Client: The target is the Vps16 C-terminal domain-containing protein from Saprolegnia.

Target sequence: MSALVSSSSLARDVLTQPDLWELILAYQDGVPCSLQHMFQLYYAKLEKVQYHIHPELNQMQDPLYMRGYLLCRLLQDDHCDVAHTFLDTFSNDDDIKLPSRVSILIRNTIDNAVRARNLSLVKRLHARPAIGICSQLAMDIAAANGDLDIVQFLHQHRTEGCSRLAFKKAKKHKAVLAFLKANRPQDEHRRETRVRGEYDPGAGAIGCIVQ

Starting minibinder: MSKLFELLAGMSEEEIEEFLEKKLEAFSDRLDAVEKLSSDPDSEEVDRAFNAVEKKAEKFLYRYNQAYEAVMFLRGR

A model of the two together, with the target as the first chain:
Amino acid sequence: MSALVSSSSLARDVLTQPDLWELILAYQDGVPCSLQHMFQLYYAKLEKVQYHIHPELNQMQDPLYMRGYLLCRLLQDDHCDVAHTFLDTFSNDDDIKLPSRVSILIRNTIDNAVRARNLSLVKRLHARPAIGICSQLAMDIAAANGDLDIVQFLHQHRTEGCSRLAFKKAKKHKAVLAFLKANRPQDEHRRETRVRGEYDPGAGAIGCIVQ
Amino acid sequence: MSKLFELLAGMSEEEIEEFLEKKLEAFSDRLDAVEKLSSDPDSEEVDRAFNAVEKKAEKFLYRYNQAYEAVMFLRGR
Repeated sequence: MSALVSSSSLARDVLTQPDLWELILAYQDGVPCSLQHMFQLYYAKLEKVQYHIHPELNQMQDPLYMRGYLLCRLLQDDHCDVAHTFLDTFSNDDDIKLPSRVSILIRNTIDNAVRARNLSLVKRLHARPAIGICSQLAMDIAAANGDLDIVQFLHQHRTEGCSRLAFKKAKKHKAVLAFLKANRPQDEHRRETRVRGEYDPGAGAIGCIVQ
Repeated sequence: MSKLFELLAGMSEEEIEEFLEKKLEAFSDRLDAVEKLSSDPDSEEVDRAFNAVEKKAEKFLYRYNQAYEAVMFLRGR
């Protein structure tokens, strides 16, 4: 009973705010139950910060930005099965906008799919340039994880490359280190400062902070 | 409220981006210096120092992301 009361209390707090409940319903209409559940969880977390309206809440009148925010958080929090369902549900890139004013680490969707060690999500995001944001960190992370299949995919299909961190972190992953030394010697001394990913076709102006 | 939040809250978006850039460059300069500590950049001494700087950079980026979102939230942009 206490667990149900605690869950009911949190849900009741969300449900007793009529404007918030109406916004939840408007954003979740027509989506699968698993996505509706995750949307409700993330929206409830945002609402707990009563004195600080999350910037994405100002964009919540446009469901495209809420969908983009949900995708970023699903990937960051390693909800890979739900992220696959998200991509199935919102297969048209016109139905999604990545929020412009979130941290670059949250916004870099491919980097987060790599952090989750999910090659299938990496491939799906790569195939959708409007929502597949990748930085130099992706290959560094894959190398640190020892995920040779992800390192190989990023090498073959992306241009961001890696940094010296990939080589340092791959020391305990001999197959990855051998691959990097054979295929990316130009990166072995490359500085690790290119963490801003590309979102728009013209994002070269915003893609590298330290260039 | 963290001290990093208070610092960023007094900055324009352009200044916040420049702040991040300067901090990342500073971490990379530290890594350059660490690699020069020994003639063998793969020595245990260099590896430990390199990892220590990298961990500080990761901690900074985590705190930066939290502070950045808090500042953008308050601005209501």

Consultant: All structures and binding changes here are computed predictions of each variant's interface, not measurements.

Client: What does E54D/A57K/F73L do to the binder?

Consultant: All three sit in helix 3. E54 rests against the target's L165 and forms a salt bridge with K169, A57 has no steady partner, and F73 lies against target Y51 and I53. The mutant is a better predicted binder and becomes the best design so far. D54 keeps the bridge, K57 grazes target L165 and E192, and L73 makes no steady contact. Binder E25 gains a hydrogen bond to target T193, as does S28 to R164 and R191. Helix 2 may sit better, but no single mutation can take the credit.

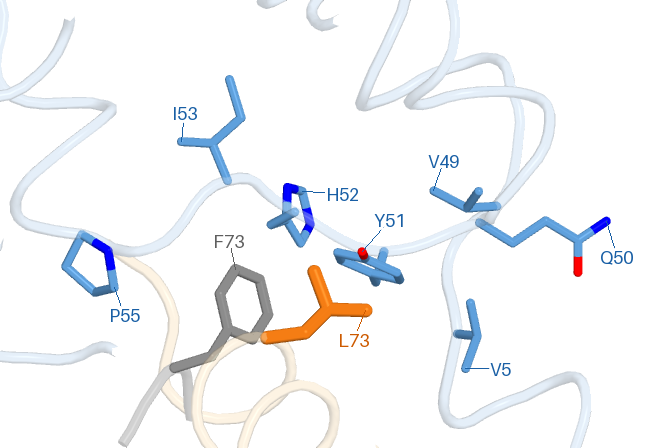
F73L near target Y51 and I53, with the old side chain gray, the new one orange and target residues blue. Only one of the repeated predictions is pictured each time, with dashes for its possible hydrogen bonds; the text follows the consensus of the predictions, so the two can differ.

Client: With those carried forward, what about L31V/D47P?

Consultant: L31 in helix 2 touches target E192, while D47 in helix 3 pairs with target K168 and K171. The modelled interface deteriorates sharply, and the mutant is dropped. It has no reliable placement on the target. Proline removes the charge and may disturb the helix, though this pair cannot separate the two mutations.

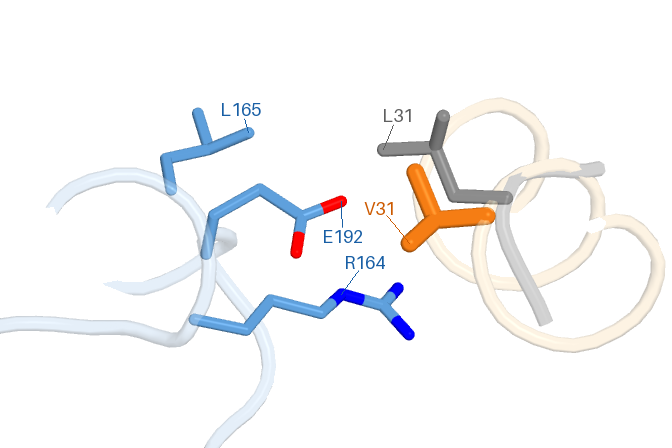
L31V overlaid on the earlier design's pose, near target R164, L165 and E192.

Client: How does K57G/L61E fare?

Consultant: In helix 3, K57 only brushes target L165 and E192, and L61 leans on target L105. This mutant underperforms in silico and is set aside. G57 has no steady contact, while E61 still touches L105 and adds a salt bridge to target R194. The binder shifts, gaining some contacts but losing those of its E13, L24 and E25 listed by partner as a bridge to target R101 and packing and a hydrogen bond at T193. Glycine may loosen the helix, or the new charge may pull it out of place.

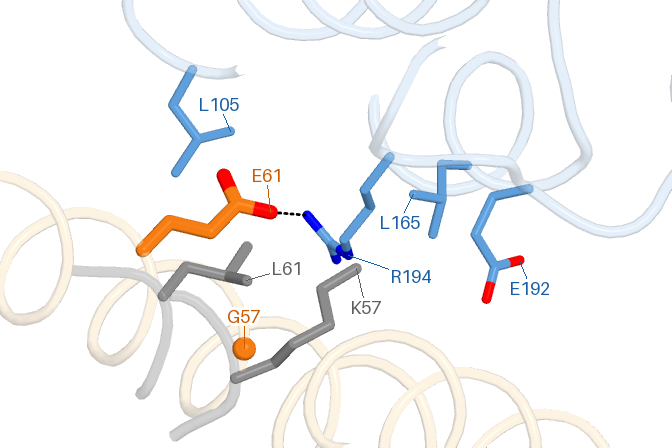
K57G/L61E with target L105, L165, E192 and R194.

Client: And E25N/D42I/N65R?

Consultant: E25 in helix 2 bonds with target R191 and T193, and loop residue D42 pairs with target K171. N65 in helix 3 hydrogen-bonds to target S103 and touches L105. The mutant is expected to be a much weaker binder and is discarded. No dependable pose emerges. Removing two acids and adding an arginine plausibly suits this positively charged surface badly.

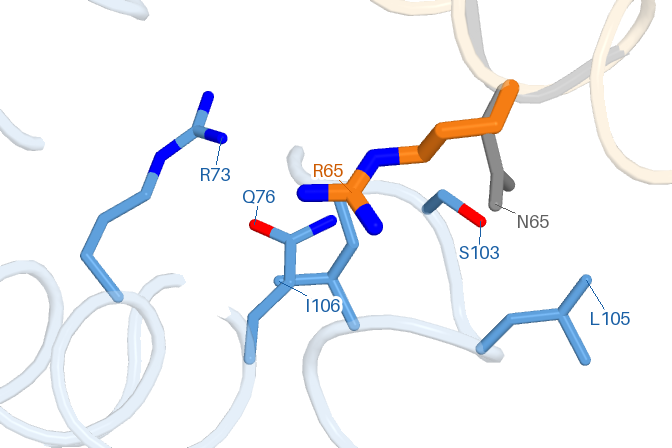
N65R overlaid on the earlier design's pose, near target R73, S103 and L105.

Client: What happens with L24Y/D54A?

Consultant: L24 in helix 2 nestles against target T193 and V195, and D54 meets target L165 and K169. The pair is predicted to diminish binding greatly, so neither stays. In a shifted pose, Y24 lies against target R194, A54 hardly reaches L165, and binder E17 loses its salt bridge to target R196. Both the bulky ring and the missing acid could contribute.

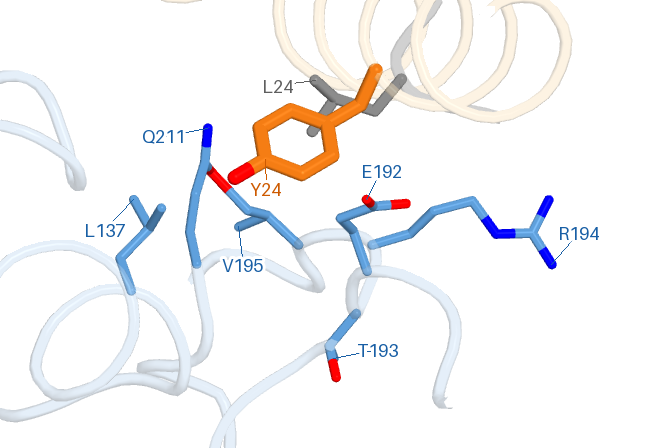
L24Y beside target T193, R194 and V195.

Client: What does Y68F do alone?

Consultant: Y68 in helix 3 rests on target V102 and S103. Predicted binding is essentially unchanged, and the best design so far keeps tyrosine. F68 touches the same residues, suggesting that the hydroxyl adds little.

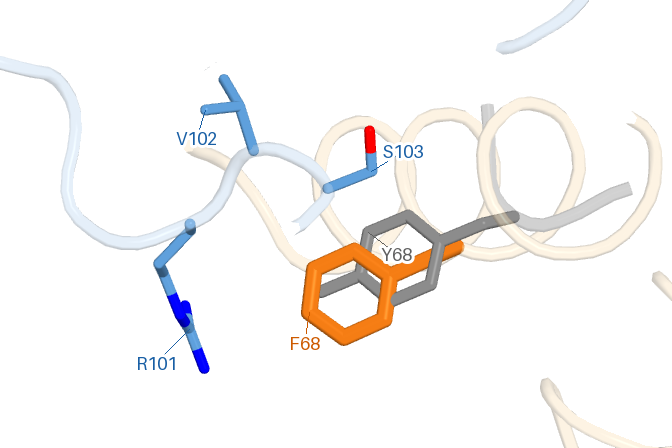
Y68F beside target R101, V102 and S103.

Client: How about L31D/D54L?

Consultant: L31 contacts target E192, and D54 touches target L165 while bridging to K169. This is a poorer predicted binder and is not kept. D31 puts a negative charge beside E192, and L54 touches L165 and K169 without a salt bridge. Repulsion and the lost charge pair are both plausible causes.

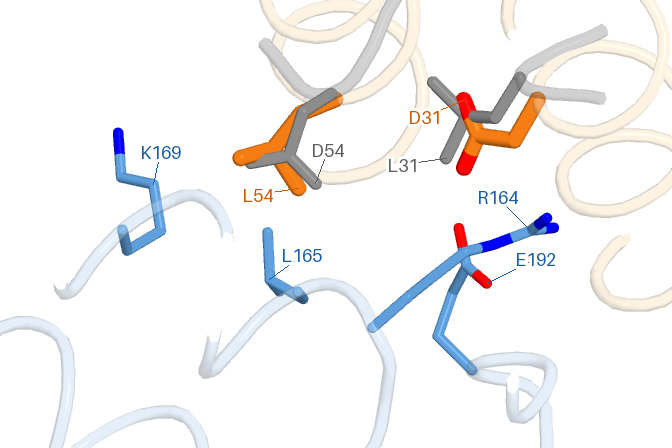
L31D/D54L with target R164, L165, K169 and E192.

Client: And Y68H?

Consultant: This replaces the ring lying on target V102 and S103. The mutant performs about the same in silico and is not adopted. H68 touches only S103, the pose moves, and binder N65 loses contact with target L105. The position seems to tolerate a smaller, more polar ring.

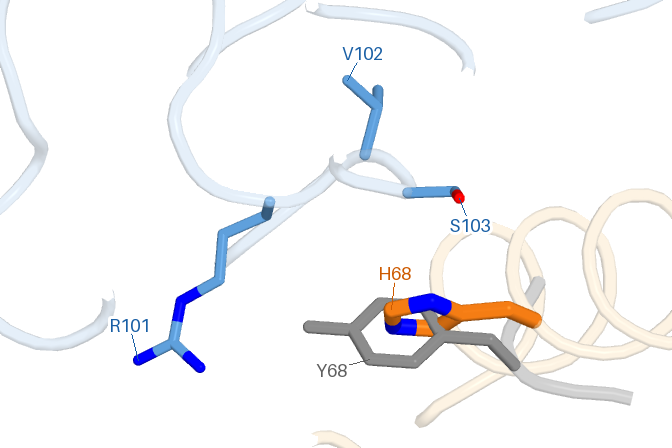
Y68H beside target R101, V102 and S103.

Client: What comes of combining L31V/Y68F?

Consultant: L31 sits against target E192, and Y68 against target V102 and S103. The modelled interface improves, making this the best design so far. V31 now rests on target R164, while F68 keeps the ring's contacts. Binder F50 gains contact with target K169, and binder P41's backbone hydrogen bond moves from target K168 to K171. Since Y68F alone is neutral, valine probably drives the gain, perhaps with help from F68. That also points to proline as the trouble in L31V/D47P.

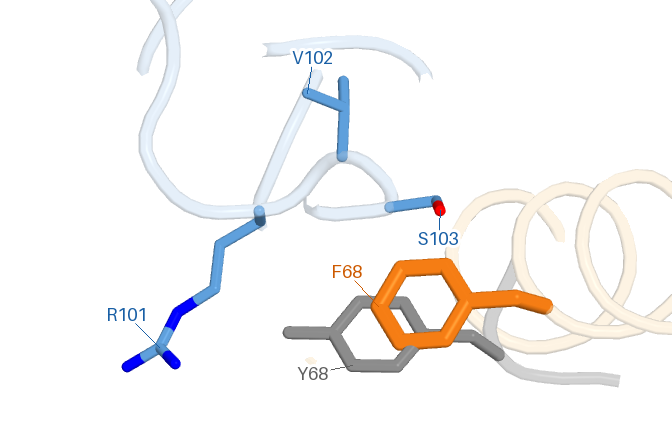
The Y68F mutation of this pair, with target R101, V102 and S103.

Client: Building on that, what does D54Y/N65I do?

Consultant: D54 pairs with target K169, and N65 hydrogen-bonds to target S103 while touching L105. The mutant is expected to be a weaker binder and is left behind. Y54 lies against target L165 and K169, and I65 against L105 and I106. Both original polar links vanish, along with hydrogen bonds from binder E25 and S28. The added nonpolar contact apparently fails to compensate.

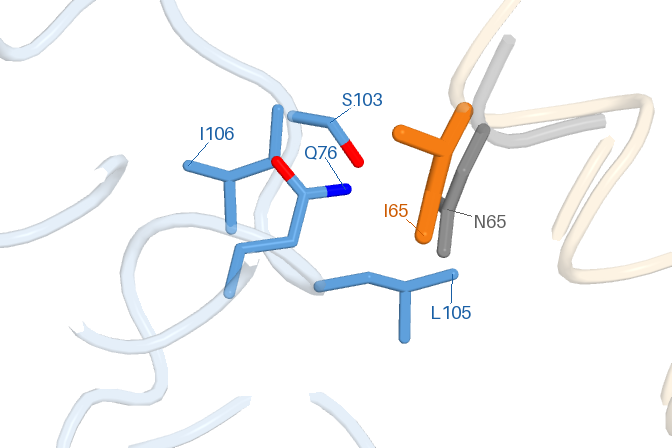
N65I among target Q76, S103, L105 and I106.

Client: What about E17Q/E58D?

Consultant: E17 in helix 2 forms a salt bridge with target R196, whereas E58 in helix 3 just grazes target K169. The mutant underperforms badly in silico and is dropped. Q17 scarcely reaches R196, and D58 has no steady partner. The binder shifts, pulling its L20 and L24 off target I104 and V195. The lost bridge is the likelier cause, though it is not isolated here.

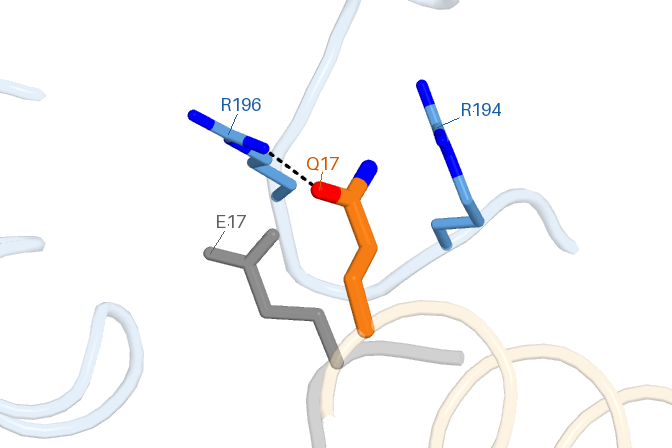
E17Q near target R194 and R196.

Client: And E17D?

Consultant: This shortens the acid that pairs with target R196. The modelled interface holds level, so E17 stays. D17 keeps that bridge and adds one to target R101, to no evident benefit. Charge may matter more than length here.

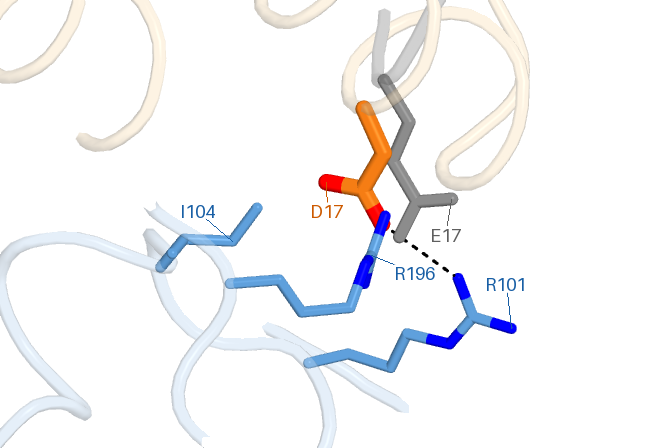
E17D with target R101, I104 and R196.

Client: How does D54N fare?

Consultant: D54 supplies a salt bridge to target K169. The mutant is a poorer predicted binder, and aspartate is retained. N54 only skims target L165 and K169. Because asparagine is nearly the same size but neutral, this suggests that the charge matters, consistent with the mutants carrying alanine, leucine or tyrosine here.

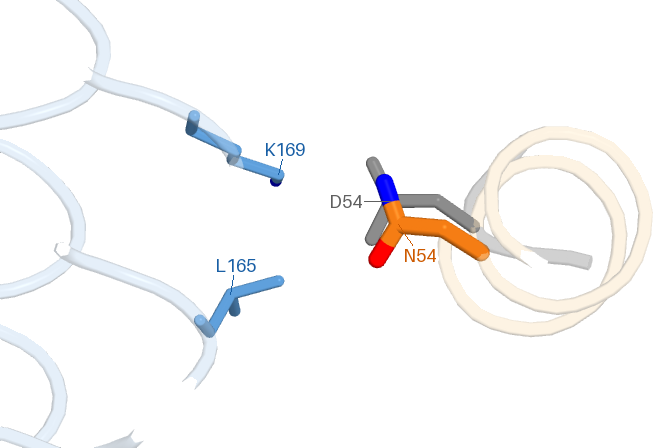
D54N beside target L165 and K169.

Client: What does E13Q do?

Consultant: E13 in helix 2 lies against target R101 and forms a salt bridge with it. The mutation is predicted to boost binding and joins the best design so far. Q13 instead hydrogen-bonds to the backbone of target S100, and binder N65 gains contact with target I106. An amide can both donate and accept hydrogen bonds, which may suit this target loop better than a charge does.

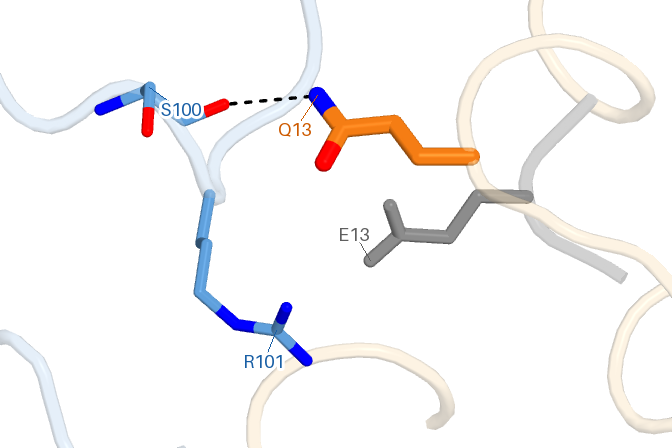
E13Q beside target S100 and R101.

Client: From there, what about E17K/E35Q?

Consultant: Both are in helix 2, where E17 touches target I104 and pairs with R196, and E35 bridges target R164 and K168. The mutant is a far poorer predicted binder and is rejected. Its position on the target is too uncertain to assign contacts. Lysine probably repels R196, and glutamine cannot maintain the salt bridges, but their shares are unknown.

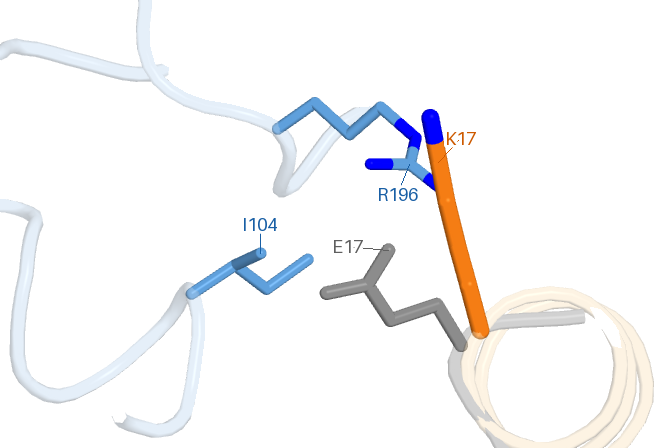
E17K overlaid on the earlier design's pose, near target I104 and R196.

Client: And N65Y/F68W?

Consultant: N65 hydrogen-bonds to target S103 and touches L105 and I106, while F68 rests on target V102 and S103. The modelled interface deteriorates markedly, so neither is kept. Y65 touches only L105, and W68 meets V102 and I106. The pose shifts, separating binder Q13, E17 and L24 from target S100, R196 and T193 respectively. The larger side chains may crowd this patch and displace the binder.

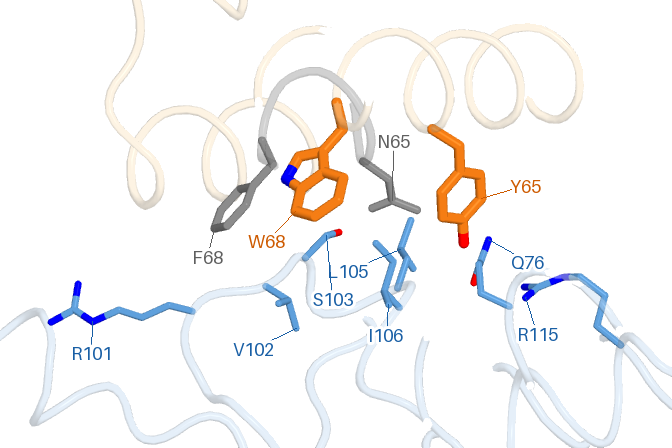
N65Y/F68W among target V102, S103, L105 and I106.

Client: Which design is best overall?

Consultant: The one carrying E13Q/L31V/E54D/A57K/Y68F/F73L. It is expected to be a much stronger binder than the start, and its interface is predicted with confidence.

Final sequence: MSKLFELLAGMSQEEIEEFLEKKLEAFSDRVDAVEKLSSDPDSEEVDRAFNAVDKKKEKFLYRYNQAFEAVMLLRGR

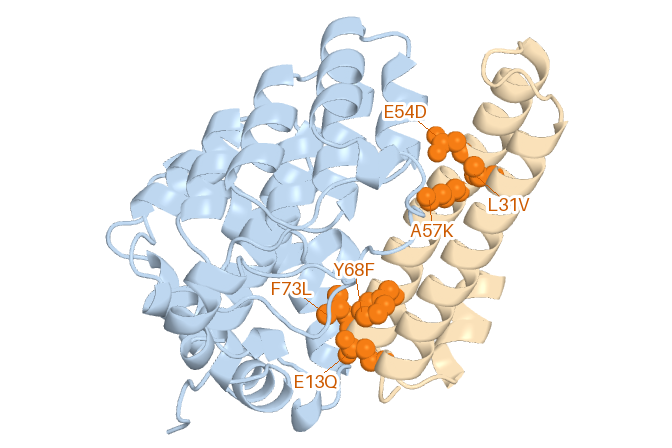
The final complex, with the target pale blue, the binder pale orange and side chains that differ from the start as orange spheres.

Client: So what does this target want from a binder?

Consultant: The predictions favor acids facing its arginines and lysines. On binder helix 2, E17 and E21 pair with target R196, while E25, D29, D32 and E35 engage the target's R191, R164 and K168 patch, supported by hydrogen bonds from binder S28. Binder D42 and D47 pair with target K171, and D54 with K169. The evidence for charge is clearest at position 54, and either acid serves at 17. Position 13 is an exception, favoring neutral glutamine.

Nonpolar contact comes from binder L20 on target I104, L24 on V195, F50 on L165, L61 on L105, and L73 and L74 around V49, though none of these is tested alone. The predictions also favor a compact valine at binder position 31, a hydrogen-bonding asparagine at 65 and a moderately sized ring at 68.

They argue against removing the acid at 54. From combined mutations, and so less certainly, they also disfavor a neutral or positive residue at 17, an acid at 31, proline or glycine in helix 3, and bulkier side chains at 24, 65 and 68.